Ranking minibinder variants against a bacterial DUF72 protein

The target is a bacterial DUF72 domain-containing protein: MEKKEGRLFLGTSGYSYSHWRGNFYPLELERDKWLSFYAQEFNAVELNVTFYRLPRPSTWKKWRELTPPAFAFAVKGHQNITHRKRLREVEEELDRFLTNASLLGEKLHLILWQLPPGARAEEEHLESFCRLLKGHPVASACRHAFEFRHPSWFREEIYALLRRFNFALCWADAPRWPRAEEVTADFVYLRFHGHERLYASCYPTEILDRWAQVIRQQLDAGRDVYAFFNNDAAGYAVANARELQELVKALNPPGG

The starting minibinder is: SLLEEVDKNADEYAVLIFESIDKEYLELALKYGIEKDYLNDLAIEEAAKIIKKHGLDPKKIDSDIQFDIVMILIKAFMKLFKKERKKWKKKNK

In silico complex, binder last:
Amino acid sequence: MEKKEGRLFLGTSGYSYSHWRGNFYPLELERDKWLSFYAQEFNAVELNVTFYRLPRPSTWKKWRELTPPAFAFAVKGHQNITHRKRLREVEEELDRFLTNASLLGEKLHLILWQLPPGARAEEEHLESFCRLLKGHPVASACRHAFEFRHPSWFREEIYALLRRFNFALCWADAPRWPRAEEVTADFVYLRFHGHERLYASCYPTEILDRWAQVIRQQLDAGRDVYAFFNNDAAGYAVANARELQELVKALNPPGG
Amino acid sequence: SLLEEVDKNADEYAVLIFESIDKEYLELALKYGIEKDYLNDLAIEEAAKIIKKHGLDPKKIDSDIQFDIVMILIKAFMKLFKKERKKWKKKNK
């Protein structure tokens, strides 16, 4: 029986950066053309503005319209859900967020729920939130990943809980943050926040080679991989995303 | 209240956040703009320090209060940062 390879969805956290002008975006390219230009290079983006505010419905529709049919959006959940309320009693906020995000249609691949470093593990609240996601018509139709910043979340009970729901533990690469490369879903979610300096360092090729190997292994095991660079102090995220994309391609089996 | 004290002293806390930024990164941030995730992380860290300074445990305090502190700090920081960025651009043009 032939085993189906996973798909790679690779890009950056955000795309709308003025300092990419003259580097990634041609100087003459108008801002309303940036996403369509970005989508020629990458098949995915992690929308991060959605953490800070809820975009108007017209913005979500434009994101869907300006990208190819197979383009994937990872959507960062709103900070009121993850930071203000820490997943507690968020039914109204979640429904409003999901109703708007659903305007991406089939391109809404997943939502990233990033919790703050001050949020200690509260397994009961996480489980209640996971059930809320499974019961919601929009959320139940897409994937979910969790990024934890407090060490207390990195234990077998939390991994088992995520596995029960097929939700991914986010593999966050950052200096001095707690991390685990636990597979908790039929897909993997990676975030690259900077190897030496948080948000501010370019990934050297040697480190990207190691990540390319890890990614290849997950794809070979049949898991989709979502990978986003969030280290863009000087345009590093775009350059690192391009390089990792090529490194993974170079690891494809012969003839493949 | 704690929120009232933080709001009253927000500009001073913003200076503390600004001074905490690594010098090499600060040059990049002044040139290109500060990354929102980085600022958010710095503000969260400073909020925890403020809570401890007032004899409270950041791990036990209401998350709404912590969130409101963070938002106050971000707002004050952006006011300071925009001013500093204008000064930097004049000096470097």

All structures and binding outcomes described here are computed predictions, not measurements.

The first candidate changes binder Asp37 to Glu, which is expected to help greatly. This helix 3 position already forms a salt bridge with target Lys76. Glutamate keeps it and adds bridges to target Arg149 and Arg191, although it gives up a side-chain hydrogen bond to Tyr52 and approaches the like-charged Glu147. The extra methylene probably carries the acid within reach of the whole basic cluster. This candidate becomes the incumbent, the design on which further replacements are made and judged.

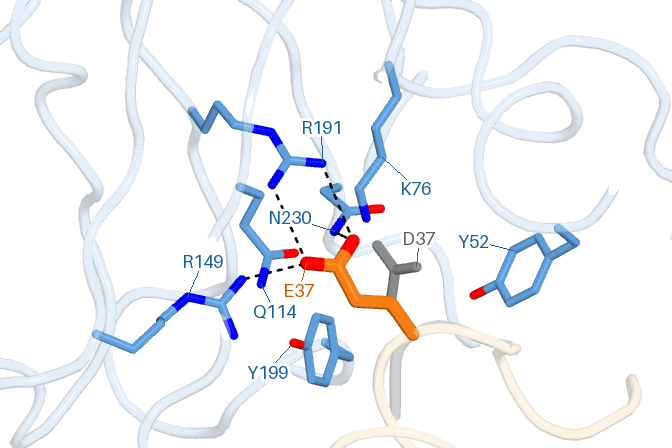
Binder Asp37 to Glu, with the old side chain gray, the new one orange, and target residues including Lys76, Arg149 and Arg191 blue. These views use one predicted model apiece and draw its polar contacts as dashes; the text follows the consensus of the predictions, so the two can differ.

Changing binder Glu24 to Leu, Leu42 to Glu and Asp64 to Lys is expected to hurt badly. In the incumbent, Glu24 in helix 2 pairs with target Arg197 and Asp64 in helix 4 with target Arg84, while Leu42 makes no lasting contact. The candidate cannot be placed reliably on the target, so the damage cannot be traced to any one replacement. The incumbent stays.

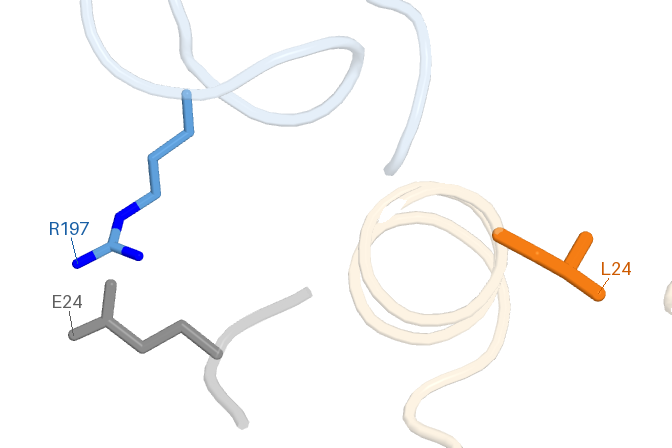
Binder Glu24 to Leu near target Arg197, with the variant overlaid on the earlier design's pose.

Binder Tyr25 to Phe, Lys36 to Ser and Asp41 to Val are together expected to hurt severely. Beforehand, Tyr25 lies against target Tyr199, Ala200 and Ala233, and Lys36 against target Tyr52. Asp41, in helix 3, bridges to target Arg149 and hydrogen-bonds to Tyr199. Valine can do neither, a plausible cause, but the replacements come together and yield no trustworthy complex. None is kept.

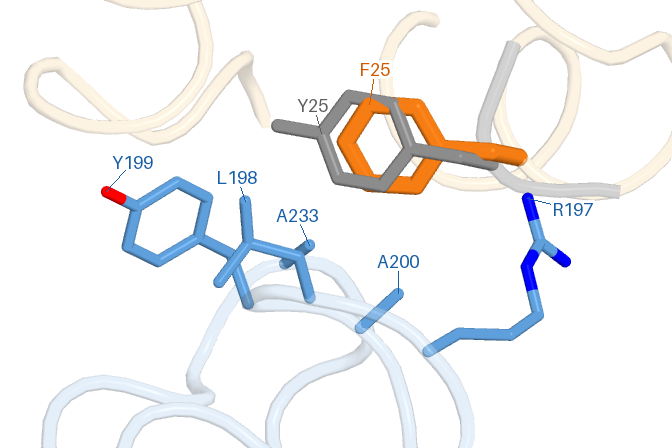
Binder Tyr25 to Phe beside target Tyr199, Ala200 and Ala233.

On its own, binder Ser63 to Ala is expected to hurt. Both side chains touch target Arg86 from helix 4, but only serine has a hydroxyl to bond with the backbone of target Arg84. Losing that bond is the likely cost, and serine remains.

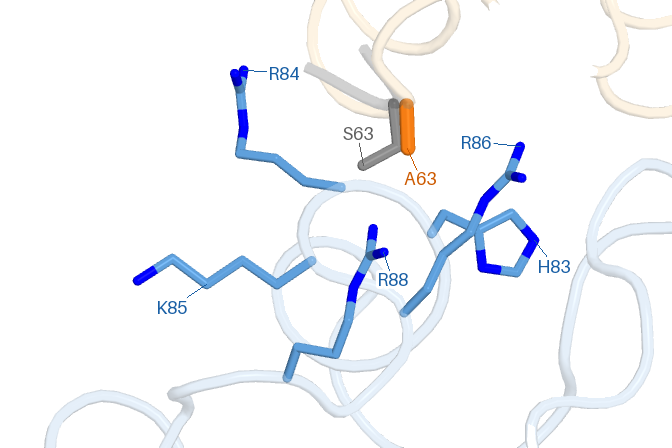
Binder Ser63 to Ala near target Arg84 and Arg86.

The next candidate combines binder Ile44 to Tyr, Lys59 to Glu and Asp64 to Lys, and is expected to help. In helix 3, Ile44 touches only target Pro117, whereas the broad tyrosine ring also reaches His83 and Pro116. At loop position 59, glutamate removes a positive charge beside target Arg120 and hydrogen-bonds to His150. Lys64 rests against target Arg84 and Lys85, but the salt bridges from binder Asp64 and Asp68 to Arg84 disappear. Wider packing and better charge matching at Arg120 may outweigh that loss. All three replacements enter the incumbent.

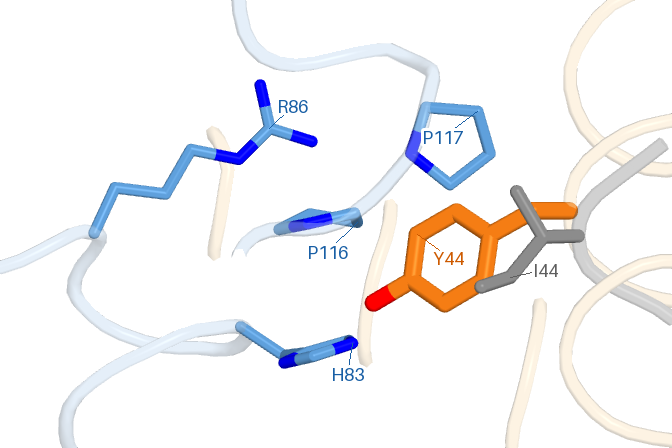
Binder Ile44 to Tyr beside target His83, Pro116 and Pro117.

Taking binder Lys36 to Asp, Tyr44 to Val and Lys64 to Asp is expected to hurt. Asp36 still meets target Tyr52 and the bridges to target Arg84 return, but Val44 reaches only target Pro117, and binder Gln66 loses a hydrogen bond to target Arg86. The restored bridges apparently do not make up for the other changes, so the incumbent stands.

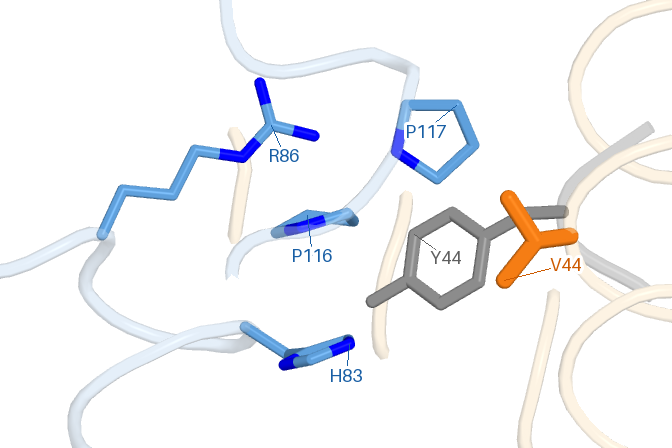
Binder Tyr44 to Val beside target His83, Pro116 and Pro117.

Little difference is expected from binder Asp22 to Glu, Glu35 to Gln and Lys36 to Glu. In the binder's loops, Glu22 turns a glancing contact with target Arg197 into a salt bridge, while Gln35 removes a negative charge near target Asp232 and hydrogen-bonds to Asn230. Glu36 stays against target Tyr52. These favorable-looking contacts do not explain the flat result, and the candidate is set aside.

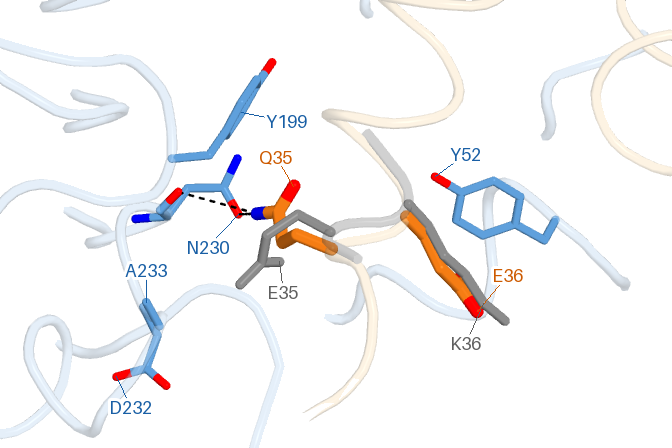
Binder Glu35 to Gln and Lys36 to Glu near target Tyr52, Asn230 and Asp232.

Binder Glu35 to Asn, Lys36 to Glu and Ser63 to Ala are jointly expected neither to help nor to hurt. Asn35 hydrogen-bonds to target Asn230 and Asp232, Glu36 keeps contact with target Tyr52, and Ala63 again forfeits the bond to target Arg84. Gains at position 35 may offset the loss at 63, though nothing isolates them. The incumbent is unchanged.

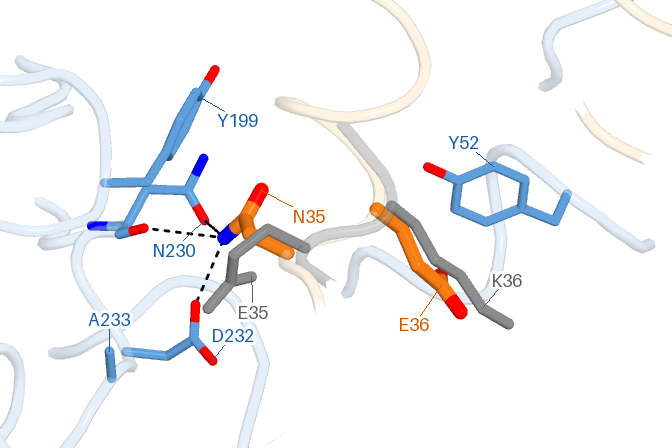
Binder Glu35 to Asn and Lys36 to Glu near target Tyr52, Asn230 and Asp232.

A candidate with binder Glu35 to His, Glu37 to Ile and Phe67 to Gln is expected to hurt greatly. Isoleucine cannot reproduce the bridges from Glu37 to the target's basic cluster, and glutamine lacks the ring that Phe67, in helix 4, lays against target Gln79, His83 and Arg84. Either loss could matter, but the modelled placement is too uncertain to reveal new contacts. The candidate is dropped.

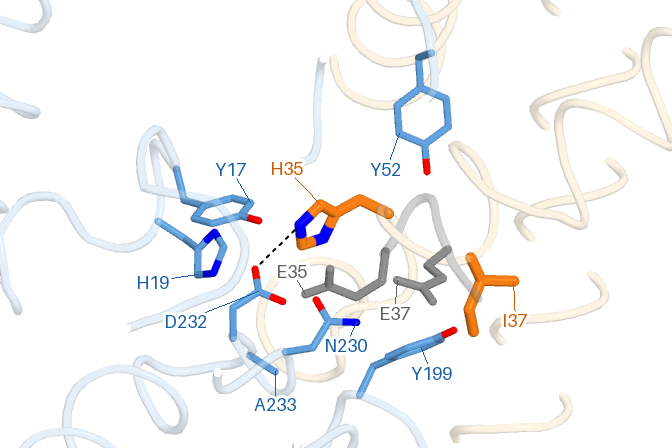
Binder Glu37 to Ile and Glu35 to His with target Tyr52, Tyr199, Asn230 and Asp232.

With binder Leu28 to Val, Tyr32 to Asn and Lys36 to Leu, predicted binding is about the same. In helix 2, Val28 touches target Ala233 and Ala234, while Asn32 stays against target His19 and bonds to the backbone of Ala233. Leu36 covers target Tyr52 as lysine does. These positions seem to accept varied side chains, and the incumbent is retained.

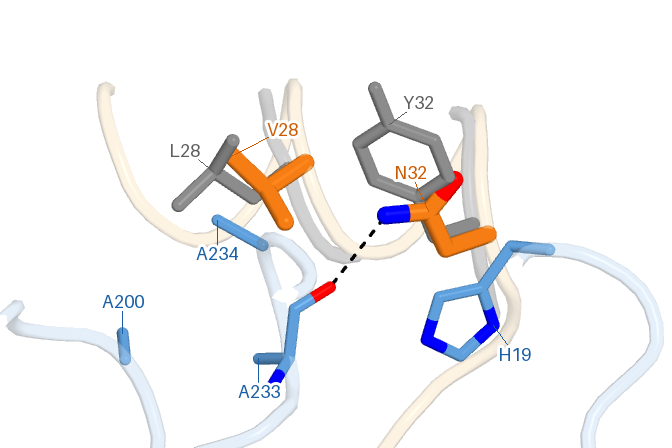
Binder Tyr32 to Asn and Leu28 to Val near target His19, Ala233 and Ala234.

The single replacement of binder Glu37 to Tyr is expected to hurt. The ring lies against target Tyr199 and Asn230, and the backbone bond to Tyr52 survives, but the bridges to Lys76, Arg149 and Arg191 vanish. Bulk appears to be a poor substitute for charge here, and glutamate stays.

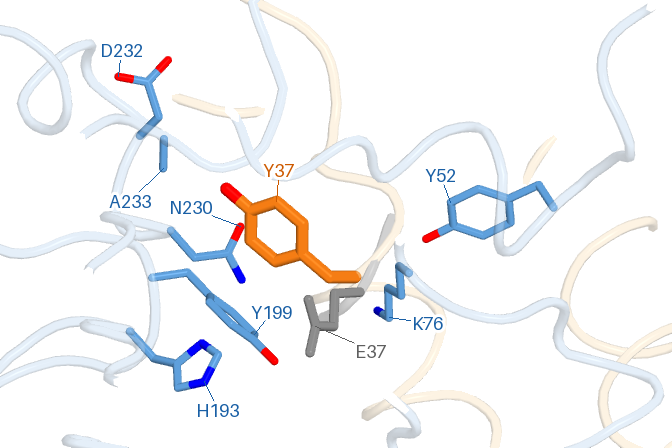
Binder Glu37 to Tyr among target Tyr52, Lys76, Tyr199 and Asn230.

Together, binder Tyr25 to Ser, Tyr32 to His and Glu35 to His are expected to help. Ser25, in helix 2, hydrogen-bonds to target Arg197, and binder Leu28 takes over the contact with target Ala200. His32 keeps target His19 and Ala234 as neighbors, adding Ala233 and a backbone bond to His19. His35, whose ring can donate or accept hydrogen bonds, bonds to target Asn230 and Asp232 where glutamate faced a like charge. Asparagine makes similar bonds in a candidate with no net gain, so the credit belongs to the set, which forms the new incumbent.

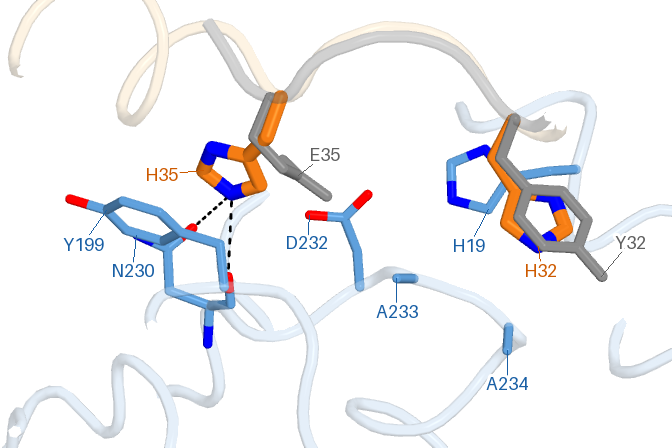
Binder Glu35 to His and Tyr32 to His near target His19, Asn230 and Asp232.

Changing binder His32 to Tyr, Glu37 to Ser and Tyr38 to Val is expected to hurt. Tyr32 loses the backbone bond to target His19, while Val38 in helix 3 still touches target Tyr199. Ser37 bonds to target Asn230 but, being short and neutral, forms no salt bridges. That loss probably contributes, as it appears to with tyrosine at this position. The incumbent holds.

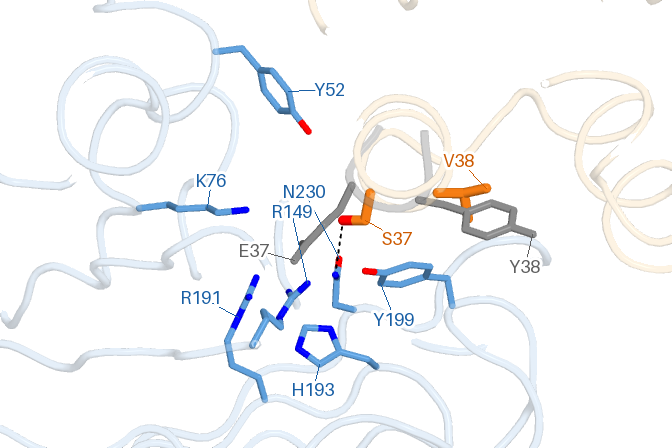
Binder Glu37 to Ser and Tyr38 to Val with target Lys76, Arg149, Arg191 and Tyr199.

Binder Glu37 to Gln, Ser63 to Ala and Phe67 to Ser are expected to hurt a great deal. Glutamine has glutamate's length without its charge, and offers target Lys76 a hydrogen bond in place of the salt bridges. Ala63 loses its bond to target Arg84, and Ser67 no longer reaches target Gln79 or His83. Weakening the contacts of helices 3 and 4 at once may explain the size of the drop. None of these is carried forward.

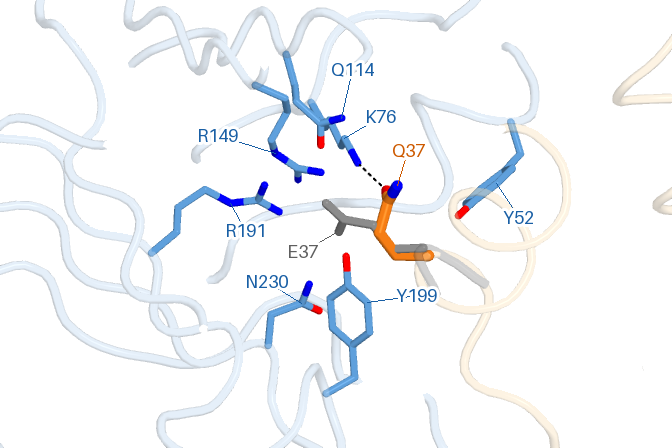
Binder Glu37 to Gln with target Lys76, Arg149 and Arg191.

The best design overall, predicted to bind far better than the start, carries the new residues Ser25, His32, His35, Glu37, Tyr44, Glu59 and Lys64: SLLEEVDKNADEYAVLIFESIDKESLELALKHGIHKEYLNDLAYEEAAKIIKKHGLDPEKIDSKIQFDIVMILIKAFMKLFKKERKKWKKKNK

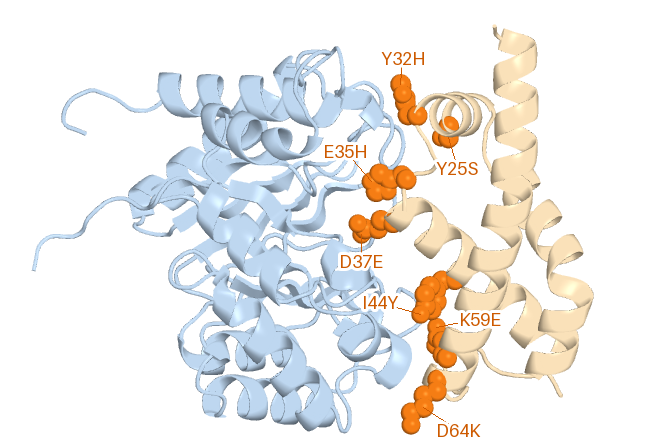
The whole final complex, with the target pale blue, the binder pale orange and side chains that differ from the start as orange spheres.

Above all, the predictions favor glutamate at binder position 37, long and acidic enough to engage target Lys76, Arg149 and Arg191. They also favor a serine hydroxyl at 63 for the backbone of target Arg84. Single replacements support both choices.

On the weaker evidence of grouped replacements, they favor an acid at binder position 41 facing target Arg149, an aromatic ring at 44 against target His83 and Pro116, and another at 67 against target Gln79, His83 and Arg84. They also lean toward acids at 24 and 59 beside target Arg197 and Arg120, and toward Ser25, His32 and His35 as a hydrogen-bonding set. Binder positions 28 and 36 look tolerant, and a salt bridge from 64 seems dispensable. The changes to avoid are shortening or neutralizing the acid at 37, removing the hydroxyl at 63 and, less certainly, shrinking the rings at 44 and 67 or trading the acids at 24 and 41 for hydrophobic side chains.